Substitutions in a minibinder against MID2

The target is the B30.2/SPRY domain of mouse MID2, a probable E3 ubiquitin-protein ligase.

Target sequence: INQAGSRNSEPTRLKTNSQPFKLDPKMTHKKLKISNDGLQMEKDESSLKKSHTPERFSGTGCYGAAGNIFIDSGCHYWEVVMGSSTWYAIGIAYKSAPKNEWIGKNASSWVFSRCNSNFVVRHNNKEMLVDVPPQLKRLGVLLDYDNNMLSFYDPANSLHLHTFDVTFILPVCPTFTIWNKSLMILSGLPAPDF

Starting binder sequence: MKELTEEQKKLVEKAEKAIYKATKEFKEKNPHLSEKDLYDKALDKFDDLAHELLDPYEFSSSEFMQLFMIMEDIFKRIYNNL

Folding the sequences together gives this model.
């Protein structure tokens, strides 16, 4: 009498509703421009006059930005539209992660990354190739903090790409790097049934 | 770290010449900046130049990271000696 529509998402016993977030201008590298709605980042071809702070990504080649949310529980899903970008890294980092290193190079960050035709996942300076169709234009990121999992998907094809097994000990934030073109963030999404 | 290929060695040689020229011109055009501002802005110009030099190639992430680090070391040496 009550079986209709009871399967909204598989992890209903966890906090599965993502909180919306935007890119945090205070953490954004000076070489990046963020859109007025806070959802798109792009490489800025002009000089920017921004002072350095400890919370801002810095250093050469470390064009990073982070979401304005710190996650320490629950199940969160967001998507990134990379479009035609061929140089990016997308994932999470502890707040304490070095801001002058490429994300995924240290033990405090985990990423899915593309460099030309090569797709890798990277953590603690260790890379592993991922077999990905070259037309990947959108990436799903599923963070299950309580169950120690960070997963990456191609949502257009319902394809699982990789899962990190991570024992999280600190709050994490969504973290993004781009070398060309732009990235757009789609947050506040329900966790899909992949 | 892998040994550089011949193509990569040629790119590093080209990069050194380009970095020298760009850094020298930038310092000459900006004699009134503070030491900190001069370095920070020169580093920004280097970052743009390195991107321009590396983008035409189909390097893997490890090759890109290696070459970028080499170019940054070249920039720092040139900057400190001009």
């Amino acid at each position: 009498i009550n079986q209709a529509g009871s399967r909204n998402s598989e992890p209903t016993r966890l906090k599965t509703n993502s909180q919306p977030f935007k890119l945090d201008p205070k953490m954004t590298h000076k070489k990046l421009k963020i859109s007025n709605d806070g959802l798109q980042m792009e490489k800025d071809e002009s000089s920017l006059k921004k002072s350095h702070t400890p919370e801002r990504f810095s250093g050469t080649g470390c064009y990073g930005a982070a979401g304005n949310i710190f996650i320490d529980s629950g199940c969160h899903y967001w998507e990134v539209v990379m479009g035609s970008s061929t140089w990016y890294a997308i994932g999470i980092a502890y707040k304490s992660a070095p801001k002058n290193e490429w994300i995924g190079k240290n033990a405090s960050s985990w990423v899915f990354s593309r460099c030309n035709s090569n797709f890798v996942v990277r953590h603690n300076n260790k890379e592993m190739l991922v077999d990905v169709p070259p037309q990947l234009k959108r990436l799903g990121v599923l963070l299950d903090y309580d169950n120690n999992m960070l997963s990456f998907y191609d949502p257009a094809n319902s394809l699982h790409l990789h899962t990190f097994d991570v024992t999280f000990i600190l709050p994490v934030c969504p973290t993004f790097t781009i070398w060309n073109k732009s990235l757009m963030i789609l947050s506040g999404l329900p966790a899909p049934d992949f | 770290m892998k040994e550089l290929t011949e193509e990569q060695k040629k790119l590093v040689e080209k990069a050194e010449k380009a970095i020298y020229k760009a850094t020298k011109e930038f310092k000459e055009k900006n004699p009134h900046l503070s030491e900190k501002d001069l370095y920070d802005k020169a580093l920004d110009k280097f970052d743009d130049l390195a991107h321009e030099l590396l983008d035409p190639y189909e390097f893997s992430s490890s090759e890109f990271m290696q070459l970028f680090m080499i170019m940054e070391d070249i920039f720092k040496r040139i900057y400190n000696n001009l």

None of these binders was made or tested; all structures and binding effects are computed predictions.

1. Binder Met69, in helix 3, only grazes target Lys105. Which binds more strongly, the Met69 to Asp mutant or the starting design?

Prediction: The mutant appears stronger and becomes the current lead. Asp69 forms a salt bridge with Lys105 and a hydrogen bond to target Trp102. A carboxylate probably suits this positively charged spot better than methionine does.

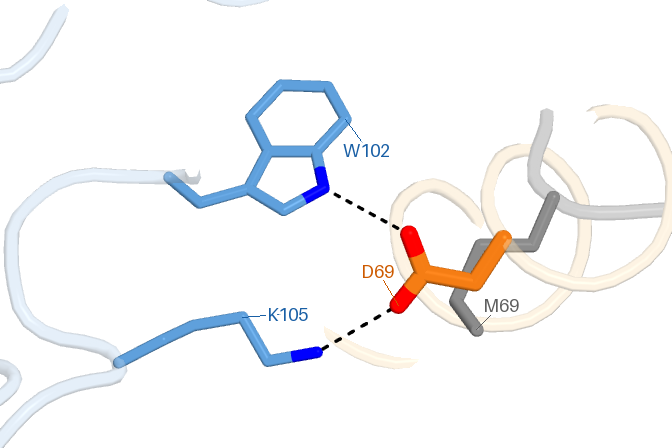
Met69 to Asp, with the old side chain gray, the new one orange, and target Trp102 and Lys105 blue. Throughout, dashed lines are the polar contacts of just the one model drawn; the text follows the consensus of the predictions, so the two can differ.

2. Binder Phe64, in helix 3, rests against target Trp87, Trp102, Cys115 and Trp179. What would you expect Phe64 to Arg to do to binding, if anything?

Prediction: Probably weaken it greatly, so Phe64 stays. Of those partners, arginine keeps only Trp87. This largely aromatic patch likely favors a nonpolar ring over a charged group that is costly to bury.

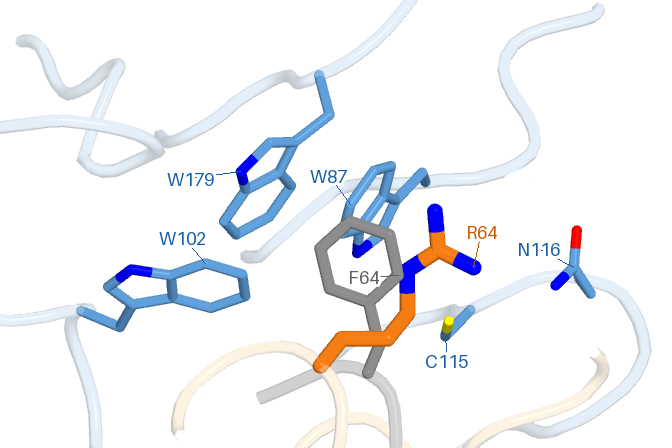
Phe64 to Arg, with target Trp87, Trp102, Cys115 and Trp179.

3. Binder Met65, in helix 3, lies against target Trp102, Lys105 and Arg122. Does Met65 to Phe improve binding?

Prediction: No, binding stays about the same, and Met65 is kept. The ring holds the same partners and adds target Trp87, but binder Asp69 loses its hydrogen bond and salt bridge. The gains and losses may cancel.

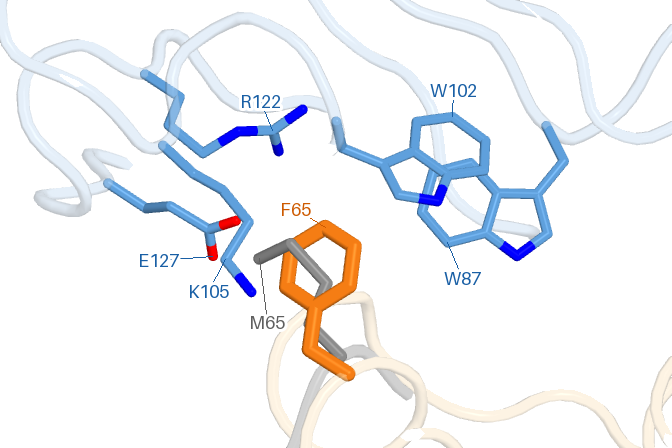
Met65 to Phe, with target Trp87, Trp102, Lys105 and Arg122.

4. Binder Ser60, in the loop before helix 3, brushes target Cys115 and Asn118. Does Ser60 to Leu affect binding?

Prediction: It seems to: binding weakens sharply, and the current lead stands. The mutant cannot be placed reliably on the target, so no contacts explain the drop. Leucine may be too bulky here, or the turn into the helix may depend on serine.

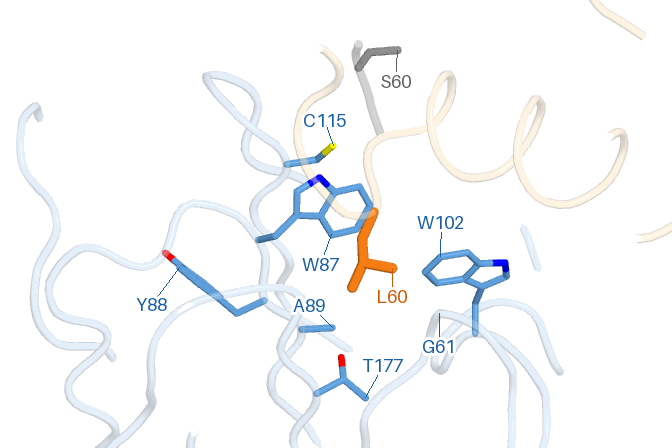
Ser60 to Leu, overlaid on the earlier design's pose, with target Trp87, Trp102 and Cys115.

5. Binder Asp48, in helix 2, forms a salt bridge with target Lys31. How does Asp48 to Gln rank against the current lead?

Prediction: The mutant appears stronger and is carried forward. Gln48 makes no lasting target contact. Binder Asp47 gains a salt bridge to target Lys43, while binder Asp69 loses its own to target Lys105. These exchanges do not clearly explain the gain, though removing a charge may ease repulsion along this acidic stretch of helix.

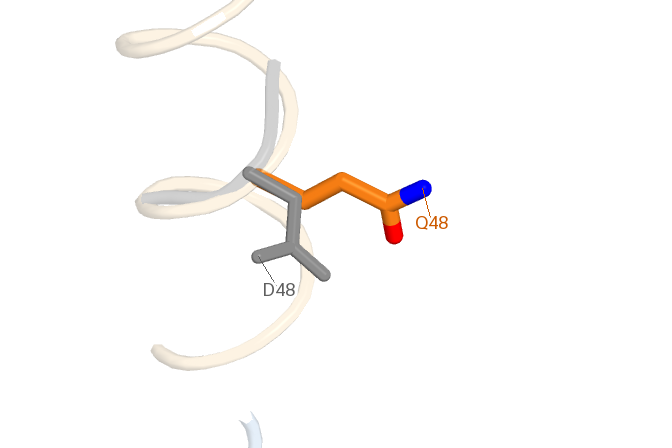
Asp48 to Gln, with the old binder overlaid on the new pose and no target residue near enough to draw.

6. Binder Glu58, in the loop after helix 2, leans on target Asn116 and hydrogen-bonds to target Ser117. What should Glu58 to Gly do to binding?

Prediction: Probably strengthen it, and Gly58 joins Gln48 and Asp69 in the current lead. Glycine only skims target Asn118, but binder Asp47 and Asp55 gain hydrogen bonds to target Trp179 and Asn116, respectively, as some other polar contacts disappear. A more flexible loop may let helix 2 settle differently.

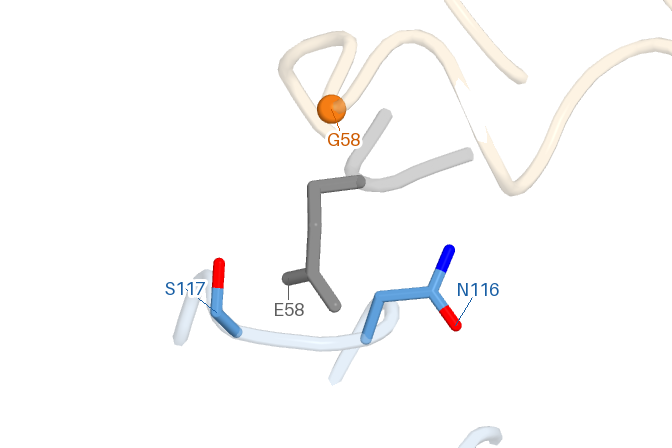
Glu58 to Gly, with target Asn116 and Ser117.

7. Binder Asp55, in helix 2, now hydrogen-bonds to target Asn116. Does Asp55 to Arg make binding tighter?

Prediction: No, the mutant binds worse and is set aside. Arg55 makes only glancing contact with Asn116 and target Trp179. Despite contacts gained elsewhere, this target loop seems to prefer a short hydrogen-bond acceptor to a long, positive donor.

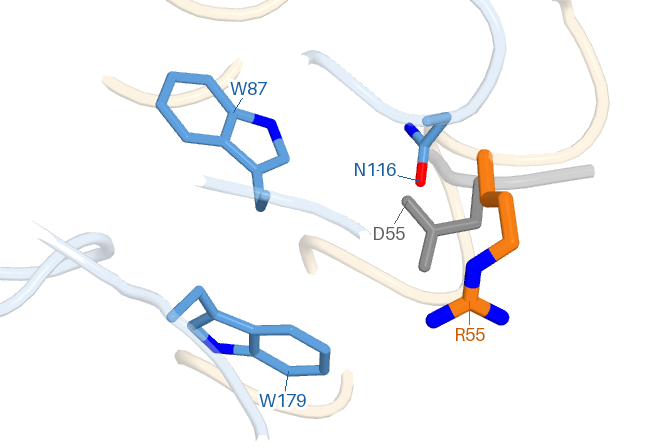
Asp55 to Arg, with target Trp87, Asn116 and Trp179.

8. In the current lead, binder Phe64 sits against target Trp87 and Cys115. Does Phe64 to Met change binding?

Prediction: It seems to: binding weakens greatly, so Phe64 remains. Methionine touches the same residues, although binder Asp47 trades its hydrogen bond to target Trp179 for one to the target Gly61 backbone. Together with the arginine mutant, this suggests that the flat, rigid ring matters and hydrophobicity alone is not enough.

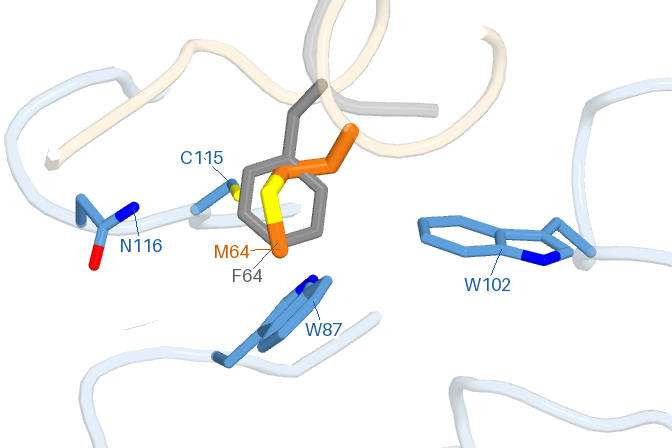
Phe64 to Met, with target Trp87, Trp102 and Cys115.

9. Binder Phe46, in helix 2, contacts target Thr60. Which binds more strongly, the Phe46 to Tyr mutant or the current lead?

Prediction: Neither; they look equivalent, and Phe46 is retained. Tyr46 has no consistent target partner, which suggests that this ring's contact with Thr60 contributes little.

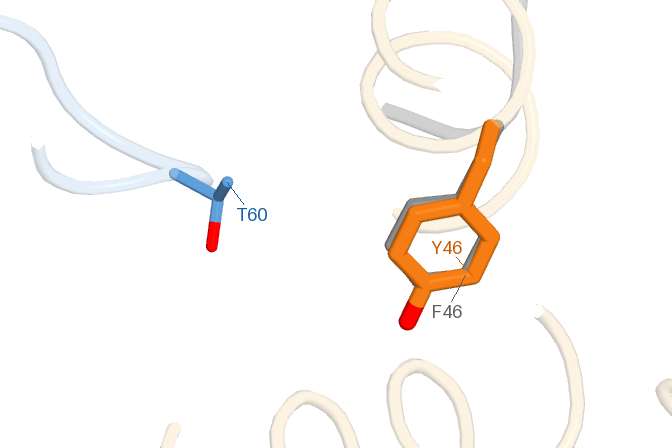
Phe46 to Tyr, with target Thr60.

10. Binder Glu72, in helix 3, lies against target Thr60 and hydrogen-bonds to it. What effect, if any, would Glu72 to Ala have on binding?

Prediction: Probably none, and the current lead is unchanged. Alanine loses the hydrogen bond and hardly reaches Thr60. Water may satisfy this loop threonine about as well as glutamate does.

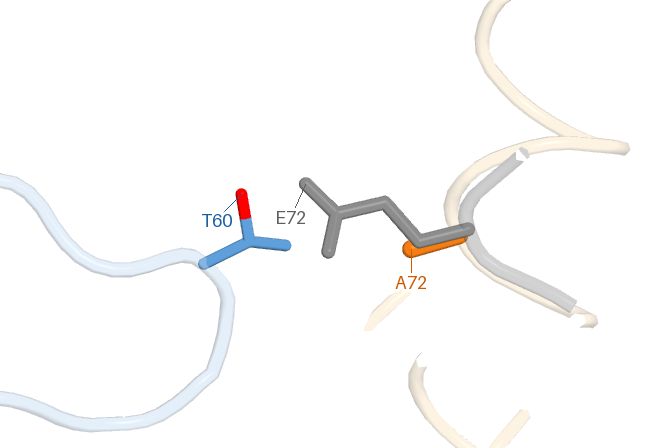
Glu72 to Ala, with target Thr60.

11. Binder Phe59, in the loop between helices 2 and 3, lightly touches target Cys115 and Asn118. Does Phe59 to Tyr improve binding?

Prediction: No, binding stays about level, so Phe59 is kept. Tyr59 makes a backbone hydrogen bond to Asn118, but the added hydroxyl apparently offers no advantage.

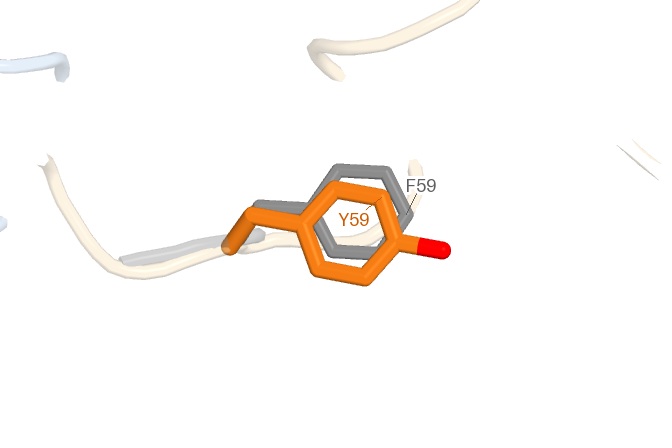
Phe59 to Tyr, with no target residue near enough to draw.

12. Binder Ser62, early in helix 3, makes a backbone hydrogen bond to target Glu127. Does Ser62 to Asn affect binding?

Prediction: It doesn't appear to, and Ser62 stays. Asparagine keeps that bond and adds side-chain hydrogen bonding and packing with Glu127. The new contacts may only repay the cost of displacing water from these polar groups.

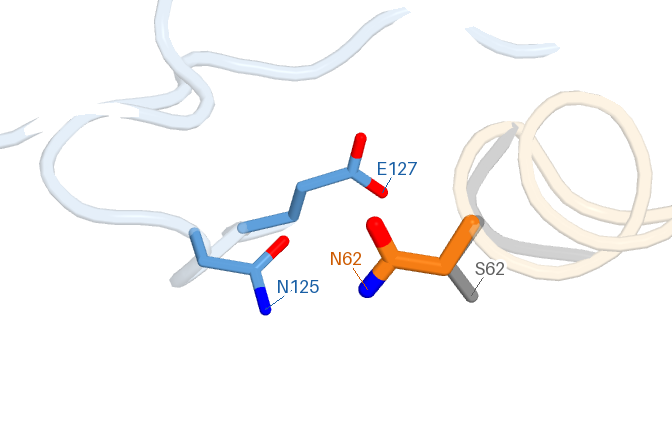
Ser62 to Asn, with target Asn125 and Glu127.

13. Binder Glu72 still touches and hydrogen-bonds to target Thr60. How does Glu72 to Gln rank against the current lead?

Prediction: They look equivalent, and the substitution is not adopted. The neutral amide preserves the contacts with Thr60. As with alanine, the charge here seems dispensable.

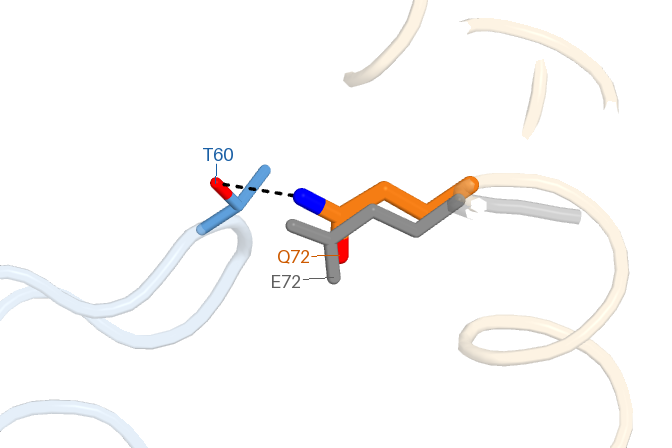
Glu72 to Gln, with target Thr60.

14. Binder Asp47, in helix 2, hydrogen-bonds to target Tyr63 and Trp179. What would you expect of Asp47 to Leu?

Prediction: Probably much weaker binding, so Asp47 remains. No dependable bound arrangement emerges, leaving the new contacts unknown. Leucine cannot accept hydrogen bonds from a tyrosine hydroxyl or tryptophan NH, which plausibly accounts for the loss.

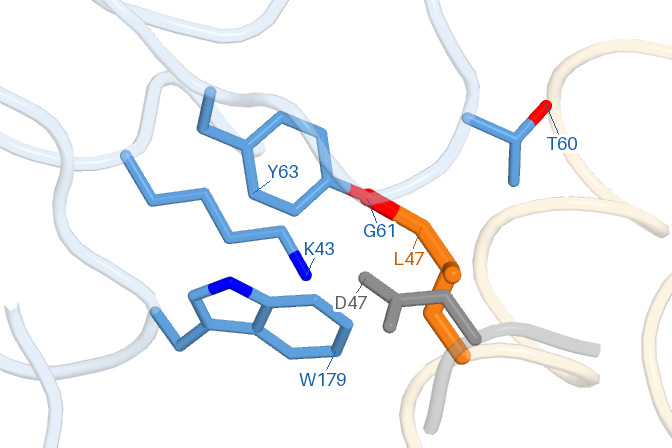
Asp47 to Leu, with target Lys43, Tyr63 and Trp179.

15. Binder Phe68, in helix 3, nestles against target Thr60 and Trp102. Does Phe68 to Ser strengthen binding?

Prediction: No, the mutant binds far worse and is dropped. Its position on the target is too uncertain to assign contacts. Small, polar serine probably cannot cover the surface that the ring occupies beside Trp102.

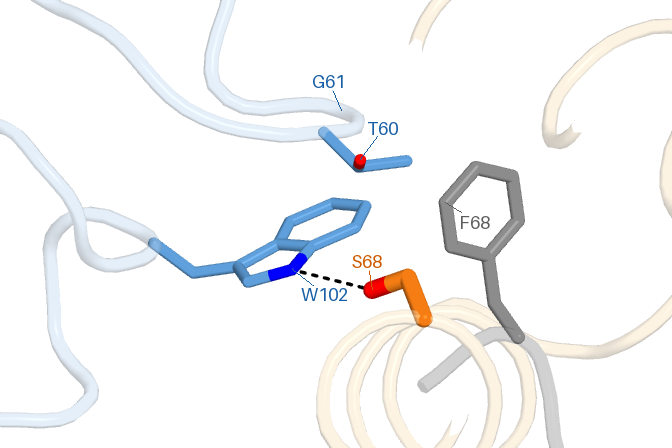
Phe68 to Ser, with target Thr60, Gly61 and Trp102.

The best design overall combines Asp48 to Gln, Glu58 to Gly and Met69 to Asp, and is predicted to bind far more strongly than the starting design.

Final binder sequence: MKELTEEQKKLVEKAEKAIYKATKEFKEKNPHLSEKDLYDKALDKFDQLAHELLDPYGFSSSEFMQLFDIMEDIFKRIYNNL

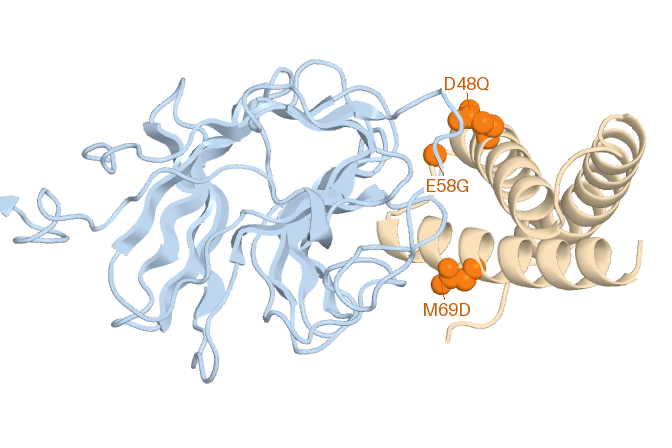
The whole final complex, with the target pale blue, the binder pale orange and the changed side chains as orange spheres.

What does this target want from a binder? The predictions favor aromatic packing from helix 3, with binder Phe64 against target Trp87 and Cys115, and binder Phe68 against target Thr60 and Trp102. Around these rings they favor short acidic side chains with matching partners: binder Asp47 with target Tyr63 and Trp179, binder Asp55 with target Asn116, and binder Asp69 with target Trp102 and Lys105.

Elsewhere on the binder, they favor small loop residues, Gly58 and Ser60, and neutral Gln48, although these make little direct contact. Binder positions 46, 59, 62, 65 and 72 tolerate the substitutions tried, so an extra modelled contact need not mean stronger predicted binding. The predictions argue most strongly against giving up the ring at 64 or 68 and against leucine at 47 or 60, and they also disfavor arginine at 55.